# VH and VL mutations in an Fv against a GntR family regulator

## Target site and starting design

An aspartate in an exposed loop is the most distinctive residue of this site, because it is the only acidic side chain in its stretch of the chain. The target is a GntR family transcriptional regulator from Amycolatopsis, and the sequence may cover one domain of it. Proteins of this family are bacterial regulators that bind DNA. All structures and binding effects below were computed from modelled complexes, not measured.

Target sequence: MTRNPAEMVPFEQLADDLRTRIRAGQLAPGDKLPSARELAATQGVAPNTASRALRLLVDEGWATSRGPVGTFVSDSIPEGDEPLTLAAVAQQVADLSRTVADLQRKIEGT

Starting design, VH and VL: VH: QVQLVQSGAELKKPGASVKLSCKASGYTFTYRAISWVKQATGQGLEWIGEINPGKGETYYNEKFKGRATLTADKSTSTAYMELRSLRSEDSAVYFCARLNGFTGFAIWGTGTTVTVSS VL: DIQMTQSPSSLSASVGDRVTITCKASDHIYLNLAWYQQKPGQAPRLLISGDSNLETGVPSRFSGSGTGKDYTLTISSLQPEDFATYYCQQNKDYPYTFGGGTKVEIK

Co-folded model of the target and the binder:
Amino acid sequence: MTRNPAEMVPFEQLADDLRTRIRAGQLAPGDKLPSARELAATQGVAPNTASRALRLLVDEGWATSRGPVGTFVSDSIPEGDEPLTLAAVAQQVADLSRTVADLQRKIEGT
Amino acid sequence: QVQLVQSGAELKKPGASVKLSCKASGYTFTYRAISWVKQATGQGLEWIGEINPGKGETYYNEKFKGRATLTADKSTSTAYMELRSLRSEDSAVYFCARLNGFTGFAIWGTGTTVTVSS
Amino acid sequence: DIQMTQSPSSLSASVGDRVTITCKASDHIYLNLAWYQQKPGQAPRLLISGDSNLETGVPSRFSGSGTGKDYTLTISSLQPEDFATYYCQQNKDYPYTFGGGTKVEIK
């Protein structure tokens, strides 16, 4: 369920636009994102707005900061905007159960 | 090197369907969207739609919605555009193209000519 | 939809001339603009992305400028290989849209 854009503050709107471009495949894993200054110029927003949007993408796992080199689209993007299905939830539970079992074996084998 | 190789020319009758192919190479097919663009003879360019081959998400120009279908086959790195209920005004060259980020379409296929005639 | 109005639709020029082509968007596109060159029987060739970013292999006589809704492609000294049709295109919002084209012809 996507929030109405009119209910978002400017940096949330920009972040949502960037997530949409990543999801659409316009921005691919490993791509370098524009700097805050460049993004502000191309998107018509204040530099602080662009900086906050980029920081939000990094915090959410859509992007990775590499310090002065820049910010890059993550190799593994979040899947949180897709509706959960019973099958998807069941698969997540199965994966988690397997991980727990593996961890238990490692602890007992020590 | 990145390439988009398109299928050969098609001759169709009104009311038929056509399915055009666009085989990608030189990059990770599932990472980047592919768009389709129409150009009728002596005319400008018209964007048809776009597919994300990794997730299967599609976006269409409203003018083509209901008649155009975009699909992708990950195993062959091939995007497809099917156009149904063909009319004479569908006679055109159809390009596939790849857009990167905030840039334009830097990579284009060579185009497929579709001719619709009685 | 964001409409792109390109002018002129055609122009005649001589080798060595300075040529300008303009493109106006119906809404702000904030440098989400590309310029293409197309010769008969060929796919479009990307020249410039954004306001002024020249694509690899494109001669420096091509330049772009603009802001908001109004954009210009300039060829500083026209060469014989530059006689072609030029298109602008916005990639701000779906559907992506192209200008109507400008045919640059030999005078």

Numbering is sequential along each chain. The aspartate is target D31. In the starting design, VH R32 in CDR-H1 formed a salt bridge with it and packed against A28, while VH Y31 lay on P29. VH A33 and G101 made backbone hydrogen bonds to G25 and Q26. VH F102, in CDR-H3, packed among L18, R21, L27 and P34. On the other side, CDR-L1 of VL covered the helix around T42, and VL Y94 and Y96 hydrogen-bonded to Q26. This was the first working design.

## VH R32Q + VL N32D + VL N91T

This design combined one CDR-H1 mutation with one each in CDR-L1 and CDR-L3. Predicted binding was greatly reduced, and the working design stayed as it was. Before the change, VH R32 paired with D31, VL N32 hydrogen-bonded to the backbone of T42, and VL N91 only grazed R21. The model of the variant was too uncertain for its new contacts to be read. Glutamine is uncharged and cannot keep the salt bridge, which may have contributed, but the three effects were not separated.

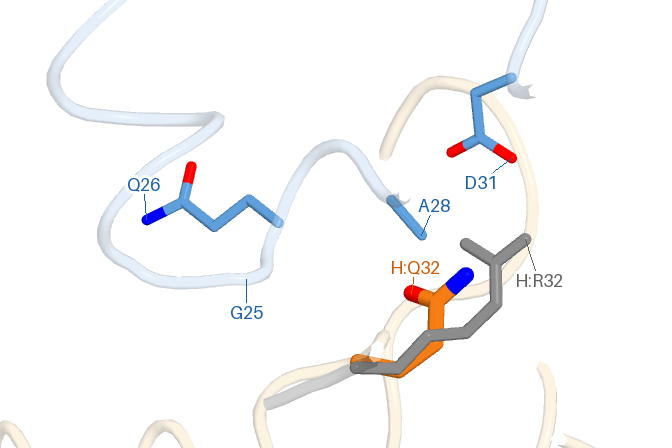
Close-up of VH R32Q, the variant laid onto the earlier pose, with the old side chain gray, the new one orange and target residues G25, Q26, A28 and D31 blue. These views use one predicted model apiece and draw its polar contacts as dashes; only those that persist from model to model count as bonds in the text.

## VL Y30N + VL L31P + VL N32Y

These three neighbouring mutations rewrote the tip of CDR-L1. Together their predicted effect was positive, and all three were carried forward. VL Y30 had packed on T42, Q43 and G44; N30 instead hydrogen-bonded to the T42 backbone, taking over the role of the old N32. P31 packed on T42 and Q43. Y32 reached D17 and Q43 with hydrogen bonds and packed on R21. The gain may reflect tyrosine's mix of aromatic surface and polar hydroxyl, though the three mutations share the credit.

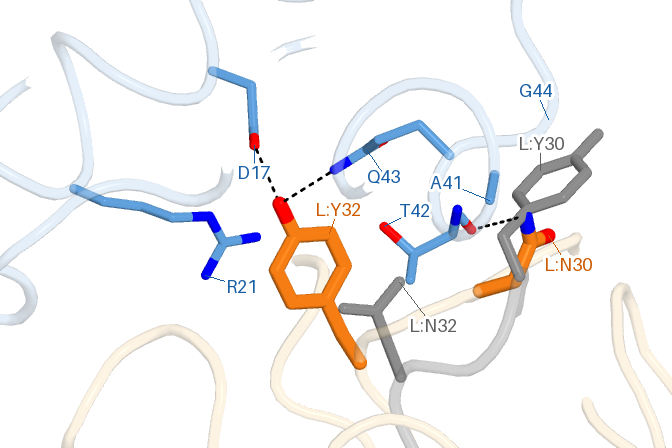
Close-up of VL Y30N and N32Y with target residues D17, R21, A41, T42, Q43 and G44.

## VL N91W

This single mutation put a large aromatic side chain into CDR-L3. It was predicted to be helpful, and W91 joined the working design. The backbone of residue 91 hydrogen-bonded to R21 both before and after, so that contact cannot account for the gain. VL N30 also came to pack on T42, while VH F102 lost its packing on L18. The listed contacts do not clearly explain the improvement.

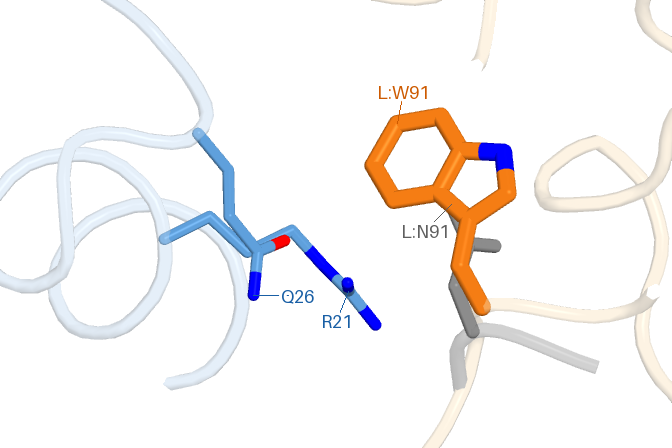
Close-up of VL N91W with target residues R21 and Q26.

## VH E50V + VL W91S + VL K92D

Here a CDR-H2 mutation was joined to two in CDR-L3. The predicted effect was strongly negative, and none of the three was kept. VH E50 had only brushed A24 and Q26, whereas VL W91 and K92 both held R21 through their backbones. No reliable placement was obtained for the variant, so the fate of those bonds is unknown. Loss of tryptophan's bulk may have mattered, but no single mutation can be blamed.

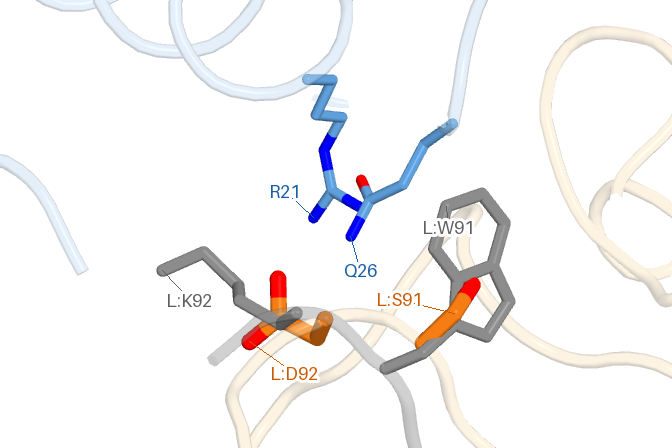
Close-up of VL K92D and W91S with target residues R21 and Q26.

## VH Y31N + VL Y32L + VL Y94R

One mutation fell in CDR-H1, one in CDR-L1 and one in CDR-L3. Predicted binding was greatly reduced, leaving the working design in place. VH N31 still packed on P29. VL Y32 had hydrogen-bonded to D17, R21 and Q43; L32 kept only a marginal contact with R21. VL R94 lost the hydrogen bond of Y94 to Q26. Leucine is nonpolar and cannot replace the tyrosine's hydrogen bonds, a likely part of the loss, although the mutations came together.

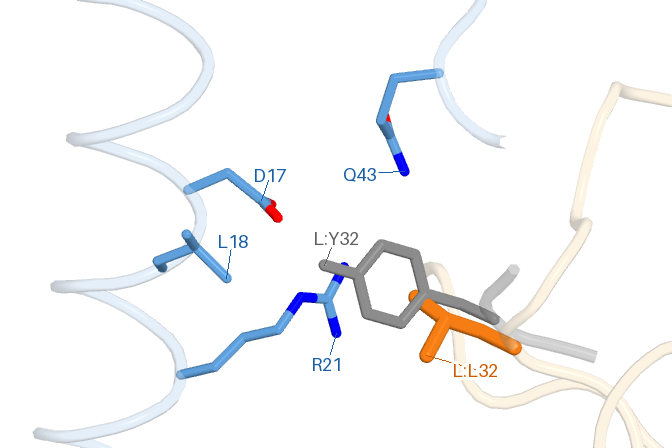
Close-up of VL Y32L with target residues D17, L18, R21 and Q43.

## VL Y32R

This mutation changed the CDR-L1 tyrosine alone. It was predicted to be very harmful, and Y32 was retained. R32 formed a salt bridge with D17 and still packed on R21, but the hydrogen bonds to R21 and Q43 were gone. The new positive charge also sat close to that of R21, and this repulsion probably outweighed the salt bridge.

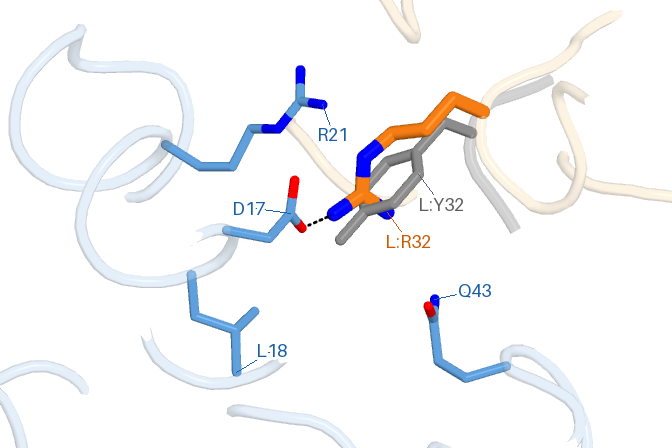
Close-up of VL Y32R with target residues D17, L18, R21 and Q43.

## VH Y31N

This design isolated the CDR-H1 mutation at the P29 contact. Predicted binding was unchanged, and the working design kept Y31. Both tyrosine and the smaller, polar asparagine packed on P29. The contact seems not to depend on an aromatic ring, and this mutation alone is unlikely to explain the large loss seen when it was combined with VL Y32L and Y94R.

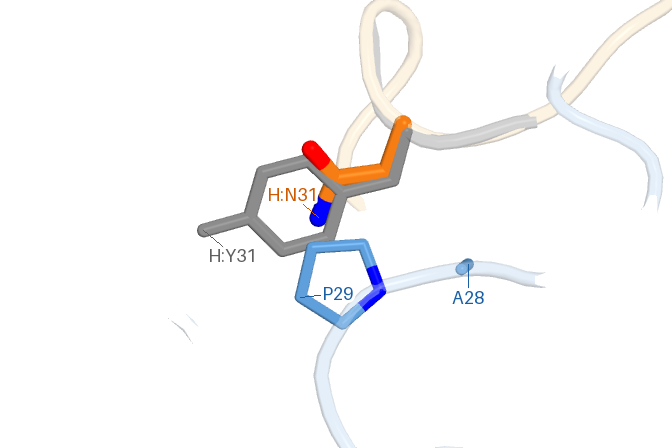
Close-up of VH Y31N with target residues A28 and P29.

## VL Y32N

Asparagine replaced the tyrosine in CDR-L1. The predicted effect was strongly negative, so Y32 stayed. The hydrogen bonds to D17, R21 and Q43 disappeared, and N32 scarcely met R21. VH Y59 and F102 gained packing on A24 and L33, without compensating. Asparagine is polar but much smaller than tyrosine, which suggests that polarity without size is not enough here.

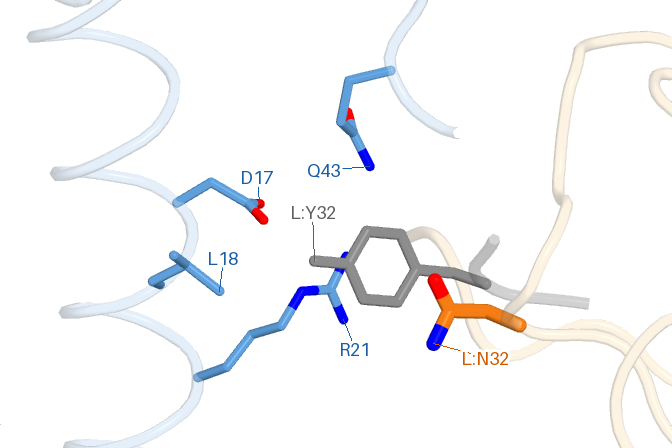
Close-up of VL Y32N with target residues D17, L18, R21 and Q43.

## VH Y31H + VH Y59N + VH F102W

These mutations touched all three heavy-chain CDRs. Together they were predicted to be harmless, and the working design was not replaced. H31 still packed on P29. Y59 had only grazed A24, and N59 had no steady contact. W102 kept L27 and P34, added packing on L18 and L33, and hydrogen-bonded to the backbone of K32. Another large aromatic seems to suit this greasy pocket, but the extra contacts brought no predicted gain.

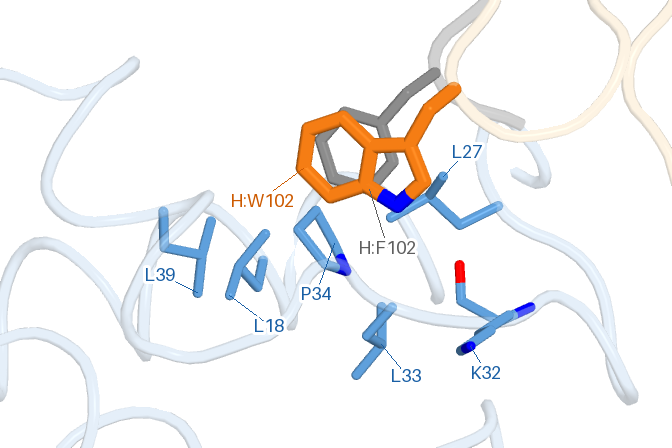
Close-up of VH F102W with target residues L18, L27, K32, L33, P34 and L39.

## VH N52R + VL Y32L + VL Y96I

This design changed CDR-H2, CDR-L1 and CDR-L3 at once. Predicted binding was greatly reduced, and all three mutations were dropped. VH N52 had hydrogen-bonded to the R23 backbone and packed on A24, VL Y32 had bonded to D17, R21 and Q43, and VL Y96 to Q26. The variant's pose was not dependable. Leucine and isoleucine cannot make side-chain hydrogen bonds, which may have contributed, but the separate effects remain unknown.

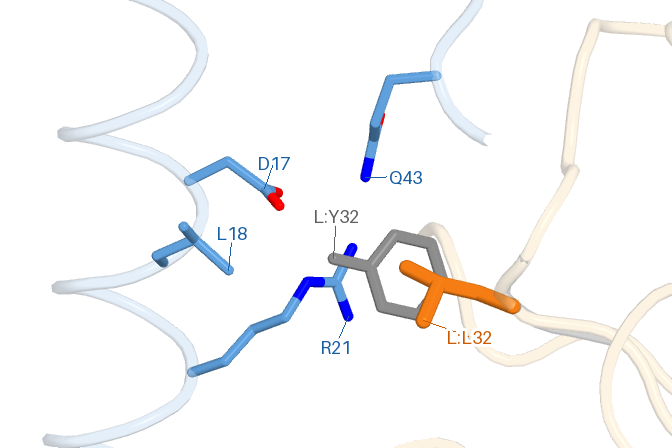
Close-up of VL Y32L, the variant laid onto the earlier pose, with target residues D17, L18, R21 and Q43.

## VH Y31W

The CDR-H1 tyrosine became a larger aromatic. The predicted effect was neutral, and Y31 remained. Tryptophan packed on P29 just as tyrosine had, so the added size appears to have found no further use.

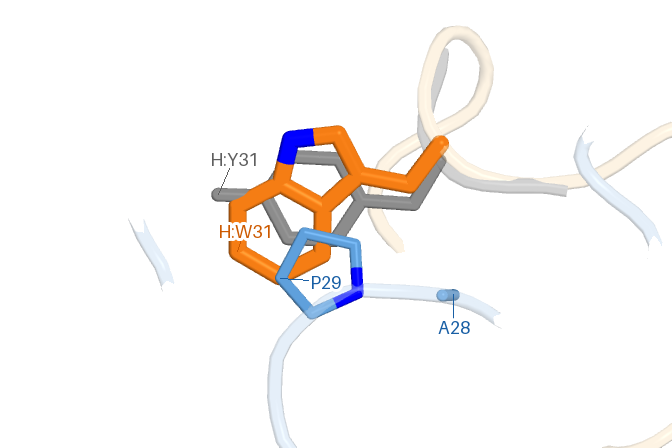
Close-up of VH Y31W with target residues A28 and P29.

## VH E50N

This mutation removed a negative charge from CDR-H2. It was predicted to be harmless, and E50 was kept. E50 had barely met A24 and Q26, and N50 made no steady contact. Elsewhere, VH K55 gained a salt bridge with E79 while VL Y94 lost its hydrogen bond to Q26. With so little contact to lose, a neutral result is plausible.

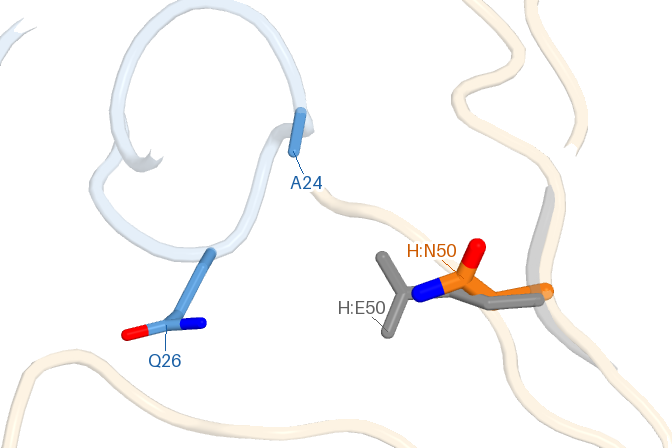
Close-up of VH E50N with target residues A24 and Q26.

## VH Y59D

An acidic residue took the place of a CDR-H2 tyrosine. Predicted binding was unchanged, and the working design stood. Y59 had only a marginal contact with A24, and D59 had none that was steady. The side chain probably sits too far out for its size or charge to matter much.

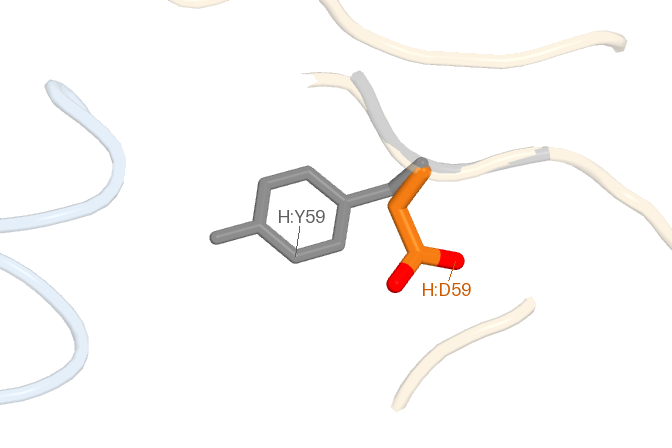
Close-up of VH Y59D, the old binder laid onto the new pose, with no target residue close enough to be drawn.

## VH R32T

This design tested the CDR-H1 arginine by itself. The predicted effect was strongly negative, and R32 was retained. Its salt bridge with D31 and its packing on A28 were lost, leaving T32 with slight contact to G25 and A28. Threonine is short and uncharged, so the missing charge pairing is a likely reason.

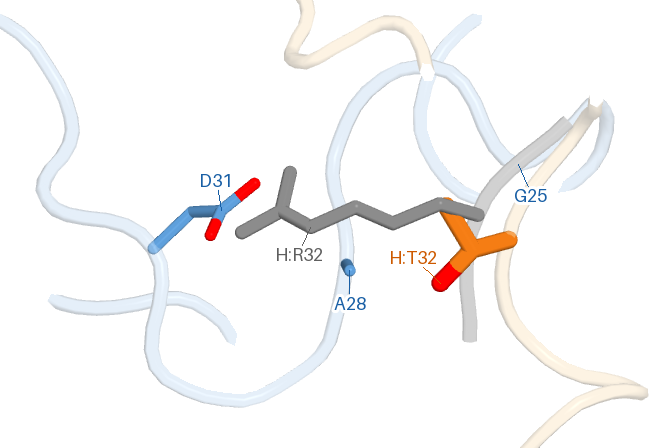
Close-up of VH R32T with target residues G25, A28 and D31.

## VH G101A

This mutation added one methyl group in CDR-H3. Predicted binding was improved, and A101 was carried forward. G101 had lightly touched Q26, L27 and D31; A101 packed on R21, Q26 and L27 and made a backbone hydrogen bond to Q26. VH F102 gained packing on L18 and L39, and VL Y32 on D17. The VL N30 packing on T42 and the Y94 hydrogen bond to Q26 were lost. The small nonpolar addition probably improved the packing.

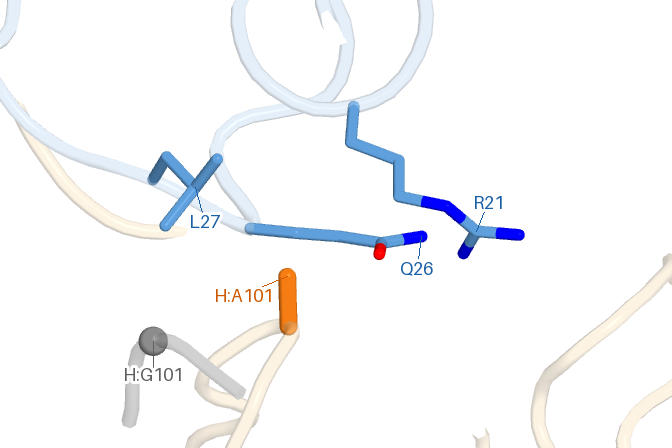
Close-up of VH G101A, the old binder laid onto the new pose, with target residues R21, Q26 and L27.

## Final design

The overall best design carried VL Y30N + L31P + N32Y + N91W and VH G101A. Its predicted binding was far better than that of the starting design, and its modelled interface was confident.

Final design, VH and VL: VH: QVQLVQSGAELKKPGASVKLSCKASGYTFTYRAISWVKQATGQGLEWIGEINPGKGETYYNEKFKGRATLTADKSTSTAYMELRSLRSEDSAVYFCARLNAFTGFAIWGTGTTVTVSS VL: DIQMTQSPSSLSASVGDRVTITCKASDHINPYLAWYQQKPGQAPRLLISGDSNLETGVPSRFSGSGTGKDYTLTISSLQPEDFATYYCQQWKDYPYTFGGGTKVEIK

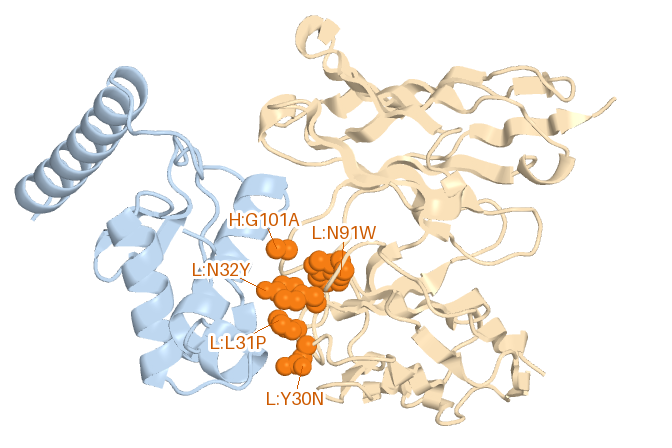
The whole final complex, with the target pale blue, the binder pale orange and the side chains that differ from the start shown as orange spheres.

## What this target wants from a binder

The predictions favored a positive charge at VH 32, facing D31. Threonine there was very harmful alone, and glutamine failed in a combination. They also favored tyrosine at VL 32, where aromatic surface and hydrogen bonding meet D17, R21 and Q43. Arginine and asparagine each failed alone, and leucine failed in two combinations. A second positive charge beside R21 is best avoided.

In CDR-H3, a small nonpolar residue suited VH 101, where alanine was better than glycine. A large aromatic suited VH 102 among L18, L27, P34 and L39; tryptophan was tolerated alongside two other mutations. In CDR-L3, tryptophan was favored over asparagine at VL 91, for reasons the contacts leave open. Asparagine and proline at VL 30 and 31 came as part of a helpful set, so their separate worth is unknown.

VH 31 accepted tyrosine, asparagine and tryptophan against P29, and VH 50 and 59 tolerated the single changes tried, making them poor places to seek large gains. VH N52 and VL Y96 kept their hydrogen bonds to the R23 backbone and Q26 in the final model. Replacing them was tried only within a failed combination, so keeping them is a cautious choice, not a proven need.